# Mutating a nanobody against an acylphosphatase

Target, acylphosphatase from Actinomycetes: MDDVIRRRALVHGSVQGVGFRFSTEGEADRLEVGGFVRNLRDGTVEVEVEGRPDRVALLLEWLREGPRGARVDRVDVSEVEPVGESAFETRH

Starting nanobody, numbered sequentially along the chain: QVQLVESGGGMVQPGGSLRLSCAASGFTSSNSDASWVRRAPGKGPEWVSTIDPSGDDIDYADSVKGRFTISRDNAKNTLYLQMNSLKPEDTALYYCAKYVSERGGRGFYWGQGTQVTVSS

Predicted starting complex, target first:
Amino acid sequence: MDDVIRRRALVHGSVQGVGFRFSTEGEADRLEVGGFVRNLRDGTVEVEVEGRPDRVALLLEWLREGPRGARVDRVDVSEVEPVGESAFETRH
Amino acid sequence: QVQLVESGGGMVQPGGSLRLSCAASGFTSSNSDASWVRRAPGKGPEWVSTIDPSGDDIDYADSVKGRFTISRDNAKNTLYLQMNSLKPEDTALYYCAKYVSERGGRGFYWGQGTQVTVSS
Repeated sequence: MDDVIRRRALVHGSVQGVGFRFSTEGEADRLEVGGFVRNLRDGTVEVEVEGRPDRVALLLEWLREGPRGARVDRVDVSEVEPVGESAFETRH
Repeated sequence: QVQLVESGGGMVQPGGSLRLSCAASGFTSSNSDASWVRRAPGKGPEWVSTIDPSGDDIDYADSVKGRFTISRDNAKNTLYLQMNSLKPEDTALYYCAKYVSERGGRGFYWGQGTQVTVSS
């Protein structure tokens, strides 16, 4: 009933310099999920998202589209252990 | 109450400069990222720039890199955007925004915006 899952997503494409981190915070806030977003040096965006399975699924689906100006080519998703994170933050 | 108040907008010719300010009040901590977002006529919001609490991690939209400079003065609780080499496509309502995640409460806070108009 109180299931919590955590997923790690690597977002590939033209995804940096387009406000991906800022927009992901907005979506995470709307969906009430925890986790983080950060830019990686190889040009990808890394997202970990934790929460209700239905809300996590909606965030992951949004990542395939991304913000206006992004071109998302692929999202690689893997399972990770929940850590009890209720906040969502940008990491640097 | 958390308040964000933008100022410094106006009309300017292409190639001109403006400096926007965002005064924040009601915050008990200056430990949040702060952002500028703009909304052009007939379009949705477009992220412009973000600066972290220390001022060391700064990011810009590709469309403004080299022309805009974000900065903050934590002692004055104020965020700035220096806009140089302005273009007609920079015409928009500019907002400051702050994401807060504290004590089980979280959300984005936005100001009312300040209008920037670039035309000849």

All structures and changes in binding described here are computed predictions, not measurements.

1. Mutating the nanobody's Arg103 to Pro, in CDR3, is predicted to be harmless. Neither side chain keeps a steady contact with the target, which may be why the swap makes little difference. The starting design remains the reference, the best design so far and the parent of the next mutant.

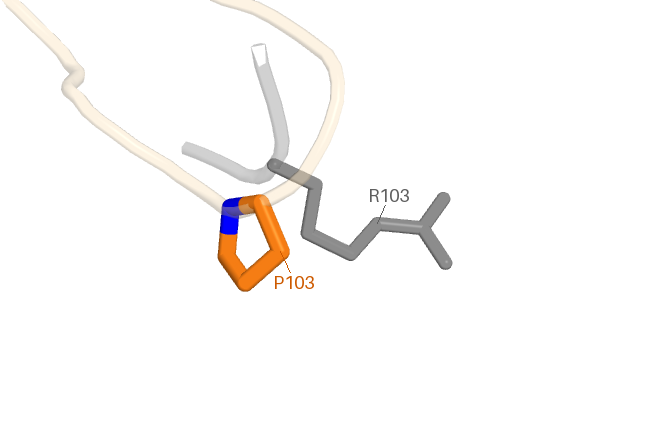
Arg103 to Pro, with the old side chain in gray and the new one in orange; target residues, blue in other close-ups, are too distant to be drawn. The close-ups each come from a single predicted structure, whose polar contacts are dashed; the text follows the consensus of the predictions, so the two can differ.

2. Ser35 to Met in CDR1, with Tyr99 to Phe and Ser101 to Leu in CDR3, comes out far behind in the prediction. In the reference, Ser35 rests against target Phe22, Ser101 grazes target Ala87 and Phe88, and Tyr99 lies against target Glu25, Asp29 and Phe88, hydrogen bonding to the Phe88 backbone. The mutant cannot be placed reliably, so crowding by the enlarged residues is only a possibility.

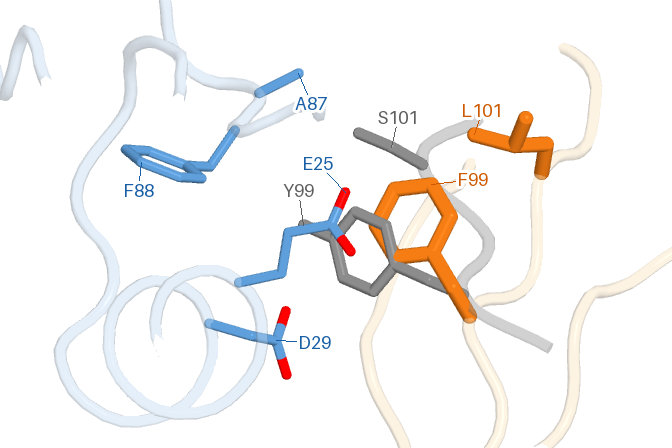
Tyr99 to Phe and Ser101 to Leu, with target Glu25, Asp29, Ala87 and Phe88.

3. Asp33 to Arg, Ser101 to Asp and Phe108 to Glu are together expected to hurt badly. Asp33, in CDR1, hydrogen bonds to target His92, while Phe108, in CDR3, covers Phe22, Glu25 and Gly26 on a target helix. The mutant's position is uncertain, but replacing a ring with a carboxylate beside Glu25 could both remove packing and add repulsion.

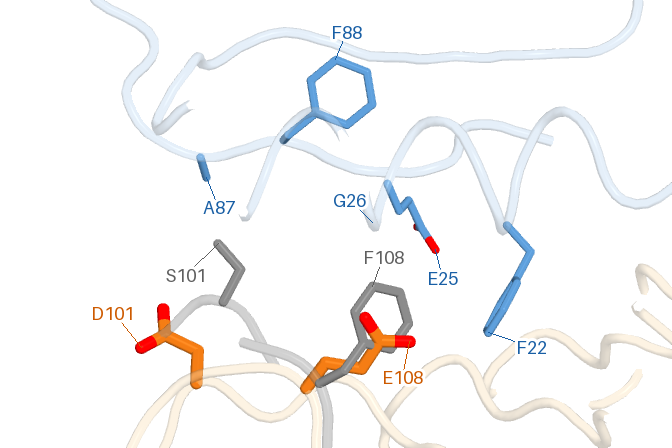
Phe108 to Glu and Ser101 to Asp, overlaid on the reference pose, with target Phe22, Glu25 and Phe88.

4. The mutant combining Asp33 to Asn with Asp59 to His comes out far behind in the prediction. Asn removes a negative charge near target Glu25, but His replaces the CDR2 carboxylate that forms a salt bridge with target Arg21. Losing that pairing may outweigh any relief, though no dependable complex emerges to show it.

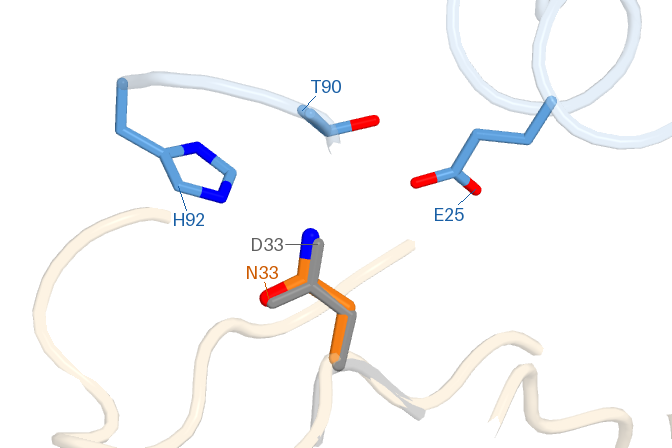
Asp33 to Asn, overlaid on the reference pose, with target Glu25, Thr90 and His92.

5. Tyr99 to Trp, Arg106 to Ile and Phe108 to Tyr, all in CDR3, are predicted to be very harmful as a set. Arg106 forms a salt bridge with target Asp29 and hydrogen bonds to the target backbone at Ala28, Val33 and Ser86. An Ile side chain can do neither, and the larger rings may also fit poorly. The mutant's own contacts are unresolved.

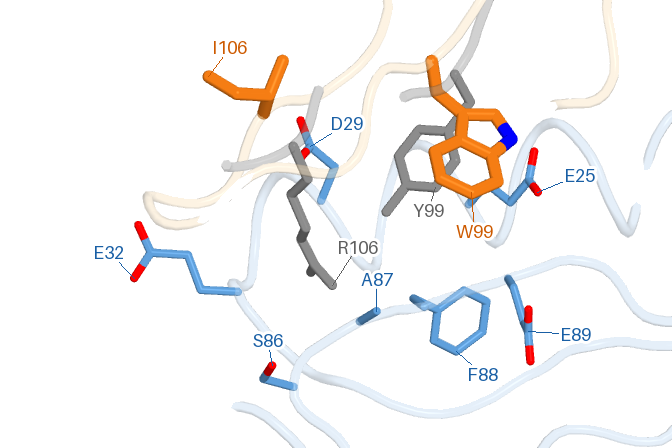
Arg106 to Ile and Tyr99 to Trp, overlaid on the reference pose, with target Glu25, Asp29, Ser86 and Phe88.

6. Combining Asp33 to His, Ala97 to Tyr and Tyr99 to Val is expected to hurt greatly. The small CDR3 residue Ala97 sits against target Phe22, where Tyr may not fit, and Val probably cannot span the surface that Tyr99 covers. Without a trustworthy placement, neither explanation is confirmed.

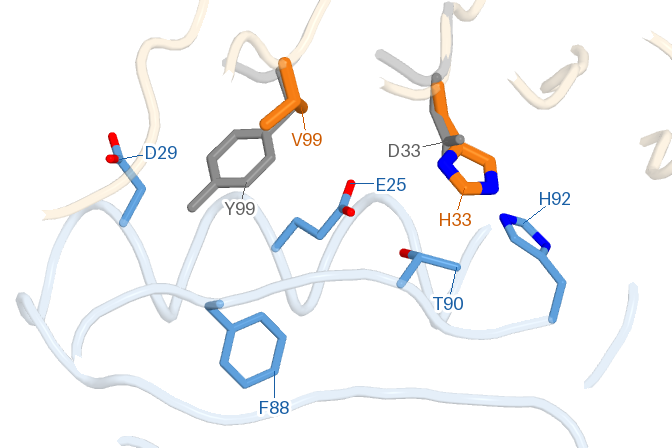
Tyr99 to Val and Asp33 to His, overlaid on the reference pose, with target Glu25, Asp29, Phe88 and His92.

7. Ser35 to Tyr with Arg106 to Tyr comes out behind in the prediction. The pair puts bulk beside target Phe22 and removes the positive charge that meets target Asp29. Either could be costly, and the mutant settles into no clear arrangement that would tell them apart.

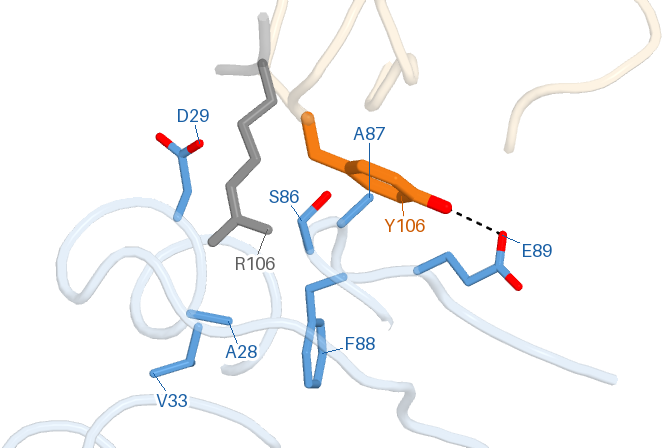
Arg106 to Tyr, with target Ala28, Asp29, Val33 and Ser86.

8. Ser35 to Met and Asp57 to Asn are jointly predicted to be very harmful. Asp57, in CDR2, leans on target His92 and hydrogen bonds to it; whether Asn does so is unclear because the complex is poorly defined. Each mutant so far that enlarges Ser35 loses, suggesting limited room by target Phe22, although each carries other mutations.

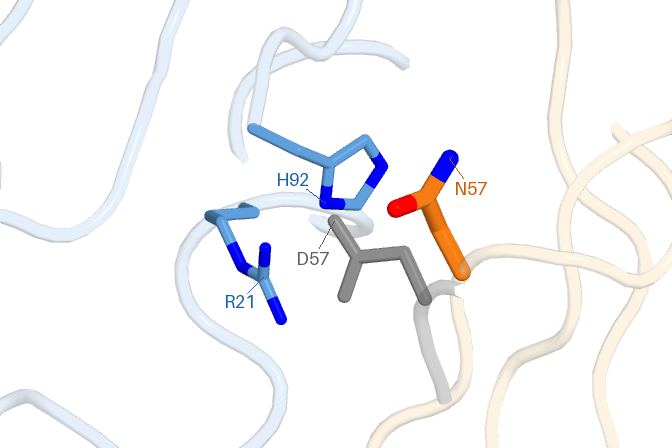
Asp57 to Asn, with target Arg21 and His92.

9. Ala97 to Ser comes out about level in the prediction. Ser only brushes target Phe22, and the nanobody's Tyr99 loses its hydrogen bond to the target Phe88 backbone. Another small residue thus seems tolerated here, but the reference keeps Ala.

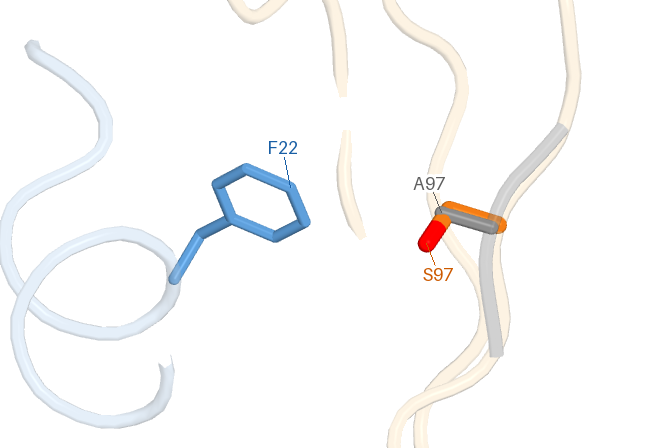
Ala97 to Ser, with target Phe22.

10. Asp59 to Ile, Tyr99 to His and Gly107 to Thr are expected to hurt severely in combination. They remove the partner of target Arg21, shrink the ring lying against target Glu25 and Phe88, and add a side chain where CDR3 skims target Asp29. The modelled complex is too uncertain to show which matters most.

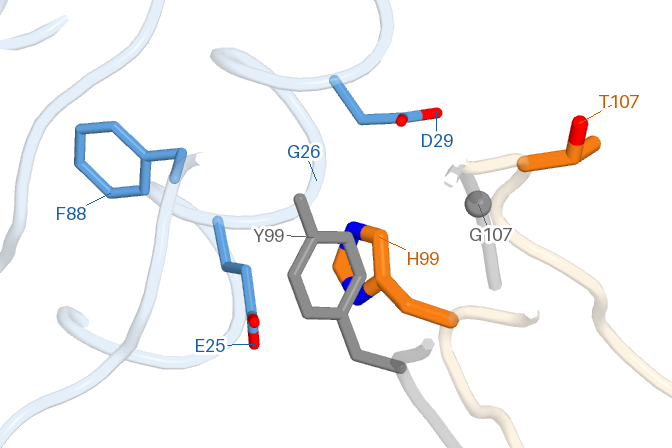
Tyr99 to His and Gly107 to Thr, with target Glu25, Gly26, Asp29 and Phe88.

11. On its own, Tyr99 to Phe is predicted to be harmless. The ring still meets target Glu25, Asp29 and Phe88 without the backbone hydrogen bond, and the nanobody's Asp33 gains contact with target Thr90. The hydroxyl appears dispensable, which points toward the serine replacements as the trouble in mutant 2. The reference keeps Tyr.

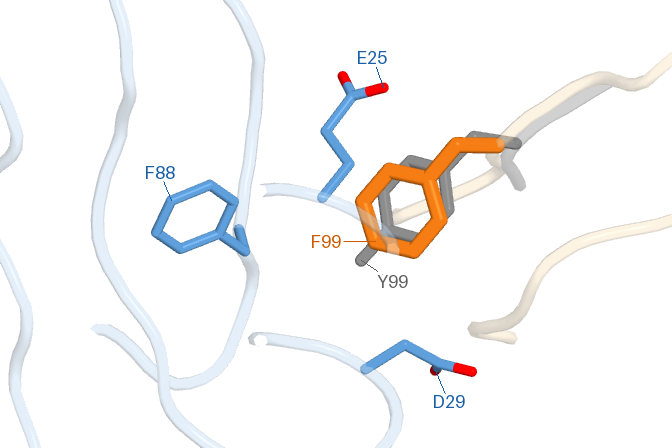
Tyr99 to Phe, with target Glu25, Asp29 and Phe88.

12. Arg106 to Tyr plus Phe108 to Asn is expected to hurt. Tyr cannot reproduce the salt bridge to target Asp29, and Asn offers target Phe22 much less surface than a ring does. Both are plausible costs, though the mutant has no well-defined position.

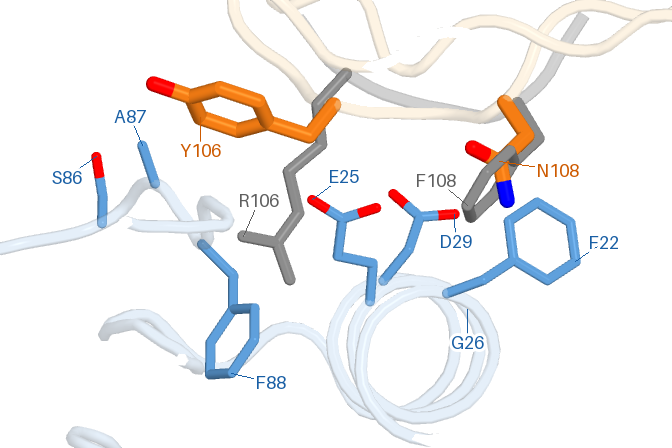
Arg106 to Tyr and Phe108 to Asn, with target Phe22, Glu25, Asp29 and Ser86.

13. Asp33 to Ser, with Asp52 to Asn and Gly55 to Ser in CDR2, comes out ahead in the prediction. Ser33 gives up the hydrogen bond to target His92 and only grazes it and Thr90, but no longer sets a negative charge near target Glu25. Asn52 rests on His92 as Asp did, Ser55 has no lasting contact, and Tyr99 loses its bond to the target backbone. Reduced repulsion is a reasonable explanation, though no mutation is isolated. All three enter the new reference.

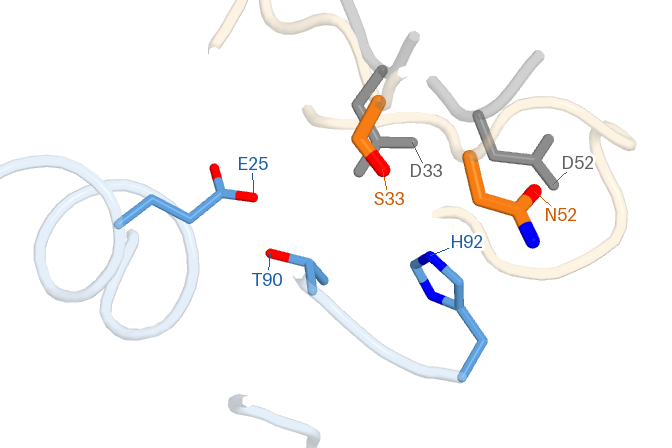
Asp33 to Ser and Asp52 to Asn, with target Glu25, Thr90 and His92.

14. Phe108 to His is predicted to be very helpful. His stays against target Phe22 and Glu25, gives up contact with Gly26, and adds a hydrogen bond to Glu25. The nanobody's Tyr99 regains its bond to the target Phe88 backbone, and Arg106 takes over from it in packing against target Asp29. Imidazole probably suits this mixed aromatic and acidic patch because it is both a flat ring and a hydrogen bond donor. This mutant becomes the reference.

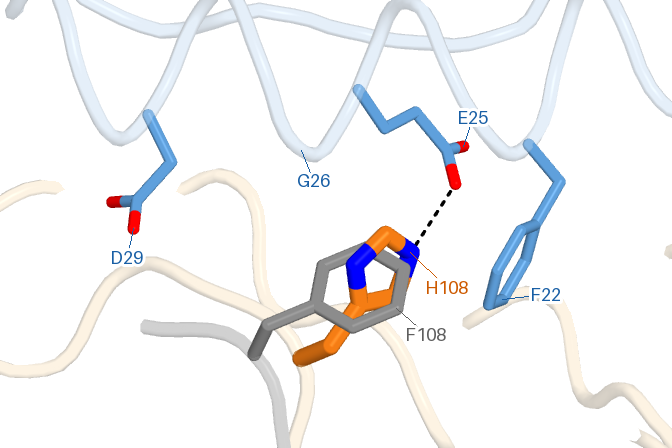
Phe108 to His, with target Phe22, Glu25, Gly26 and Asp29.

15. Asn52 to Leu together with Val100 to Ser is expected to help. In the current reference Asn52 only just reaches target His92, whereas Leu lies against both Thr90 and His92. The nanobody's Ser33 also gains a hydrogen bond to target Glu25. CDR3 position 100 has no steady contact either way, so Leu is the likelier contributor, though it is not tested alone. Both mutations are carried forward.

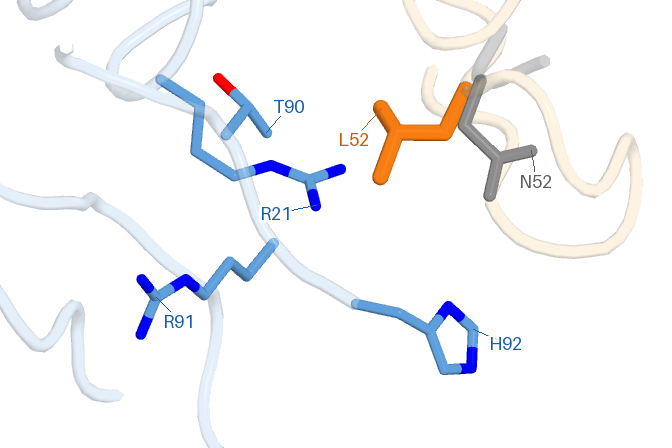
Asn52 to Leu, with target Arg21, Thr90, Arg91 and His92.

16. With Gly107 to Lys and His108 to Leu, the mutant comes out far behind in the prediction. Leu lacks both the ring that meets target Phe22 and the donor for target Glu25. Lys might complement nearby target Asp29, but the loop may need the small size or flexibility of Gly. No reliable structure separates these possibilities.

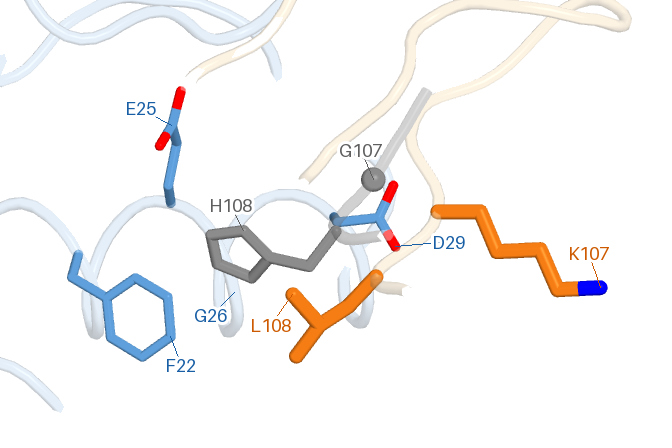
His108 to Leu and Gly107 to Lys, with target Phe22, Glu25, Gly26 and Asp29.

17. Asp59 to His, Tyr99 to Arg and Arg103 to Asn are together predicted to be very harmful. His59 contacts and hydrogen bonds to target Arg21, which Asp59 now only skims. Arg99 keeps the contacts of Tyr and adds salt bridges to target Glu25 and Asp29, while Arg106 reaches target Glu32 and the Gly107 backbone bonds to Asp29. However, Asn103 loses the hydrogen bond that Arg103 makes to target Ser86 in this reference, Ser33 loses its bond to Glu25, and Asp57 loses the salt bridge it now has with Arg21. These losses may matter, but the contacts do not readily explain so large a drop.

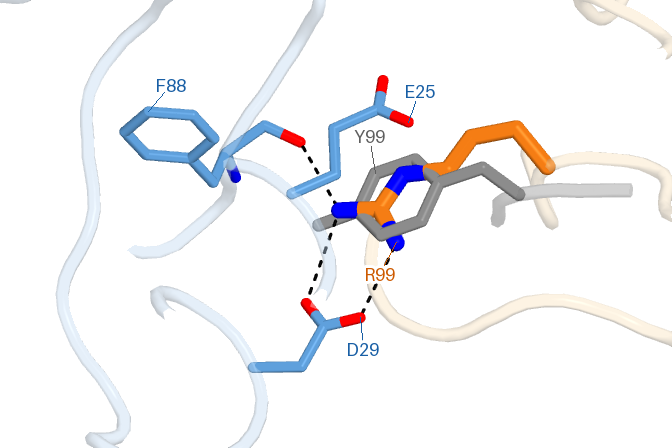
Tyr99 to Arg, with target Glu25, Asp29 and Phe88.

18. Asp57 to Trp, Asp59 to Leu and Arg106 to Tyr come out far behind in the prediction as a group. They remove the carboxylates near target Arg21, along with the arginine that engages target Asp29 and the surrounding backbone. The mutant cannot be positioned with confidence, and lost charge pairing is a likely cause.

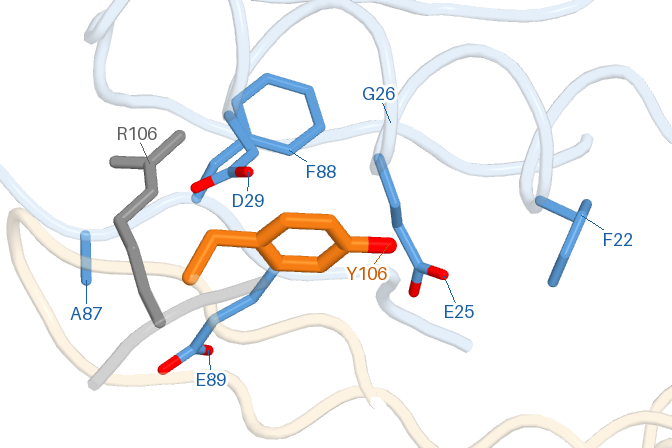
Arg106 to Tyr, overlaid on the reference pose, with target Glu25, Asp29, Ala87 and Phe88.

The best design overall is mutant 15, which comes out far ahead of the starting nanobody in the prediction and has a confidently modelled interface. It carries Asp33 to Ser, Asp52 to Leu (by way of Asn), Gly55 to Ser, Val100 to Ser and Phe108 to His.

Final sequence: QVQLVESGGGMVQPGGSLRLSCAASGFTSSNSSASWVRRAPGKGPEWVSTILPSSDDIDYADSVKGRFTISRDNAKNTLYLQMNSLKPEDTALYYCAKYSSERGGRGHYWGQGTQVTVSS

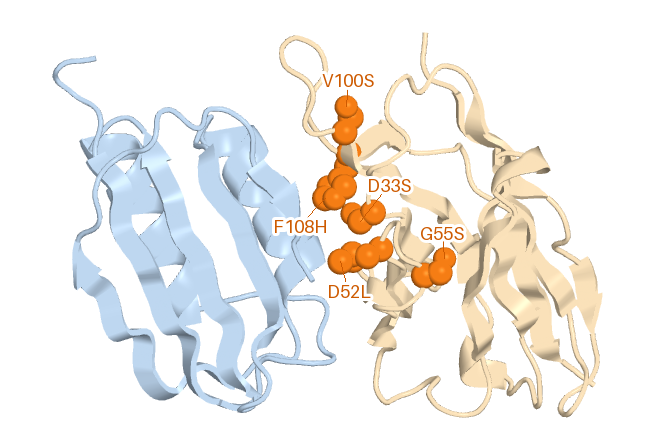
The final complex, with the target in pale blue, the nanobody in pale orange and side chains that differ from the start as orange spheres.

The predictions favor a binder that surrounds target Phe22 and offers polar partners to the acidic residues on the same helix. The nanobody's framework residues Val37, Trp47 and Trp110 meet Phe22 together with Ser35 and Ala97, and the latter two seem best kept small. At position 108, a ring that can also hydrogen bond to target Glu25 is preferred: His gives the only gain traced to a single mutation. Position 99 accepts Tyr or Phe. Arg106 appears worth keeping for target Asp29 and the nearby backbone, although it is only ever replaced alongside other residues.

On the CDR1 and CDR2 side, the favored design has a small, neutral hydrogen bond donor at 33 for target Glu25, Leu at 52 against target Thr90 and His92, and Asp at 57 for target Arg21 and His92. The combined mutants suggest avoiding bulk at binder positions 35 and 97, negative charge beside target Glu25, and removal of the charged partners of target Arg21 and Asp29. Extra salt bridges do not by themselves ensure better predicted binding.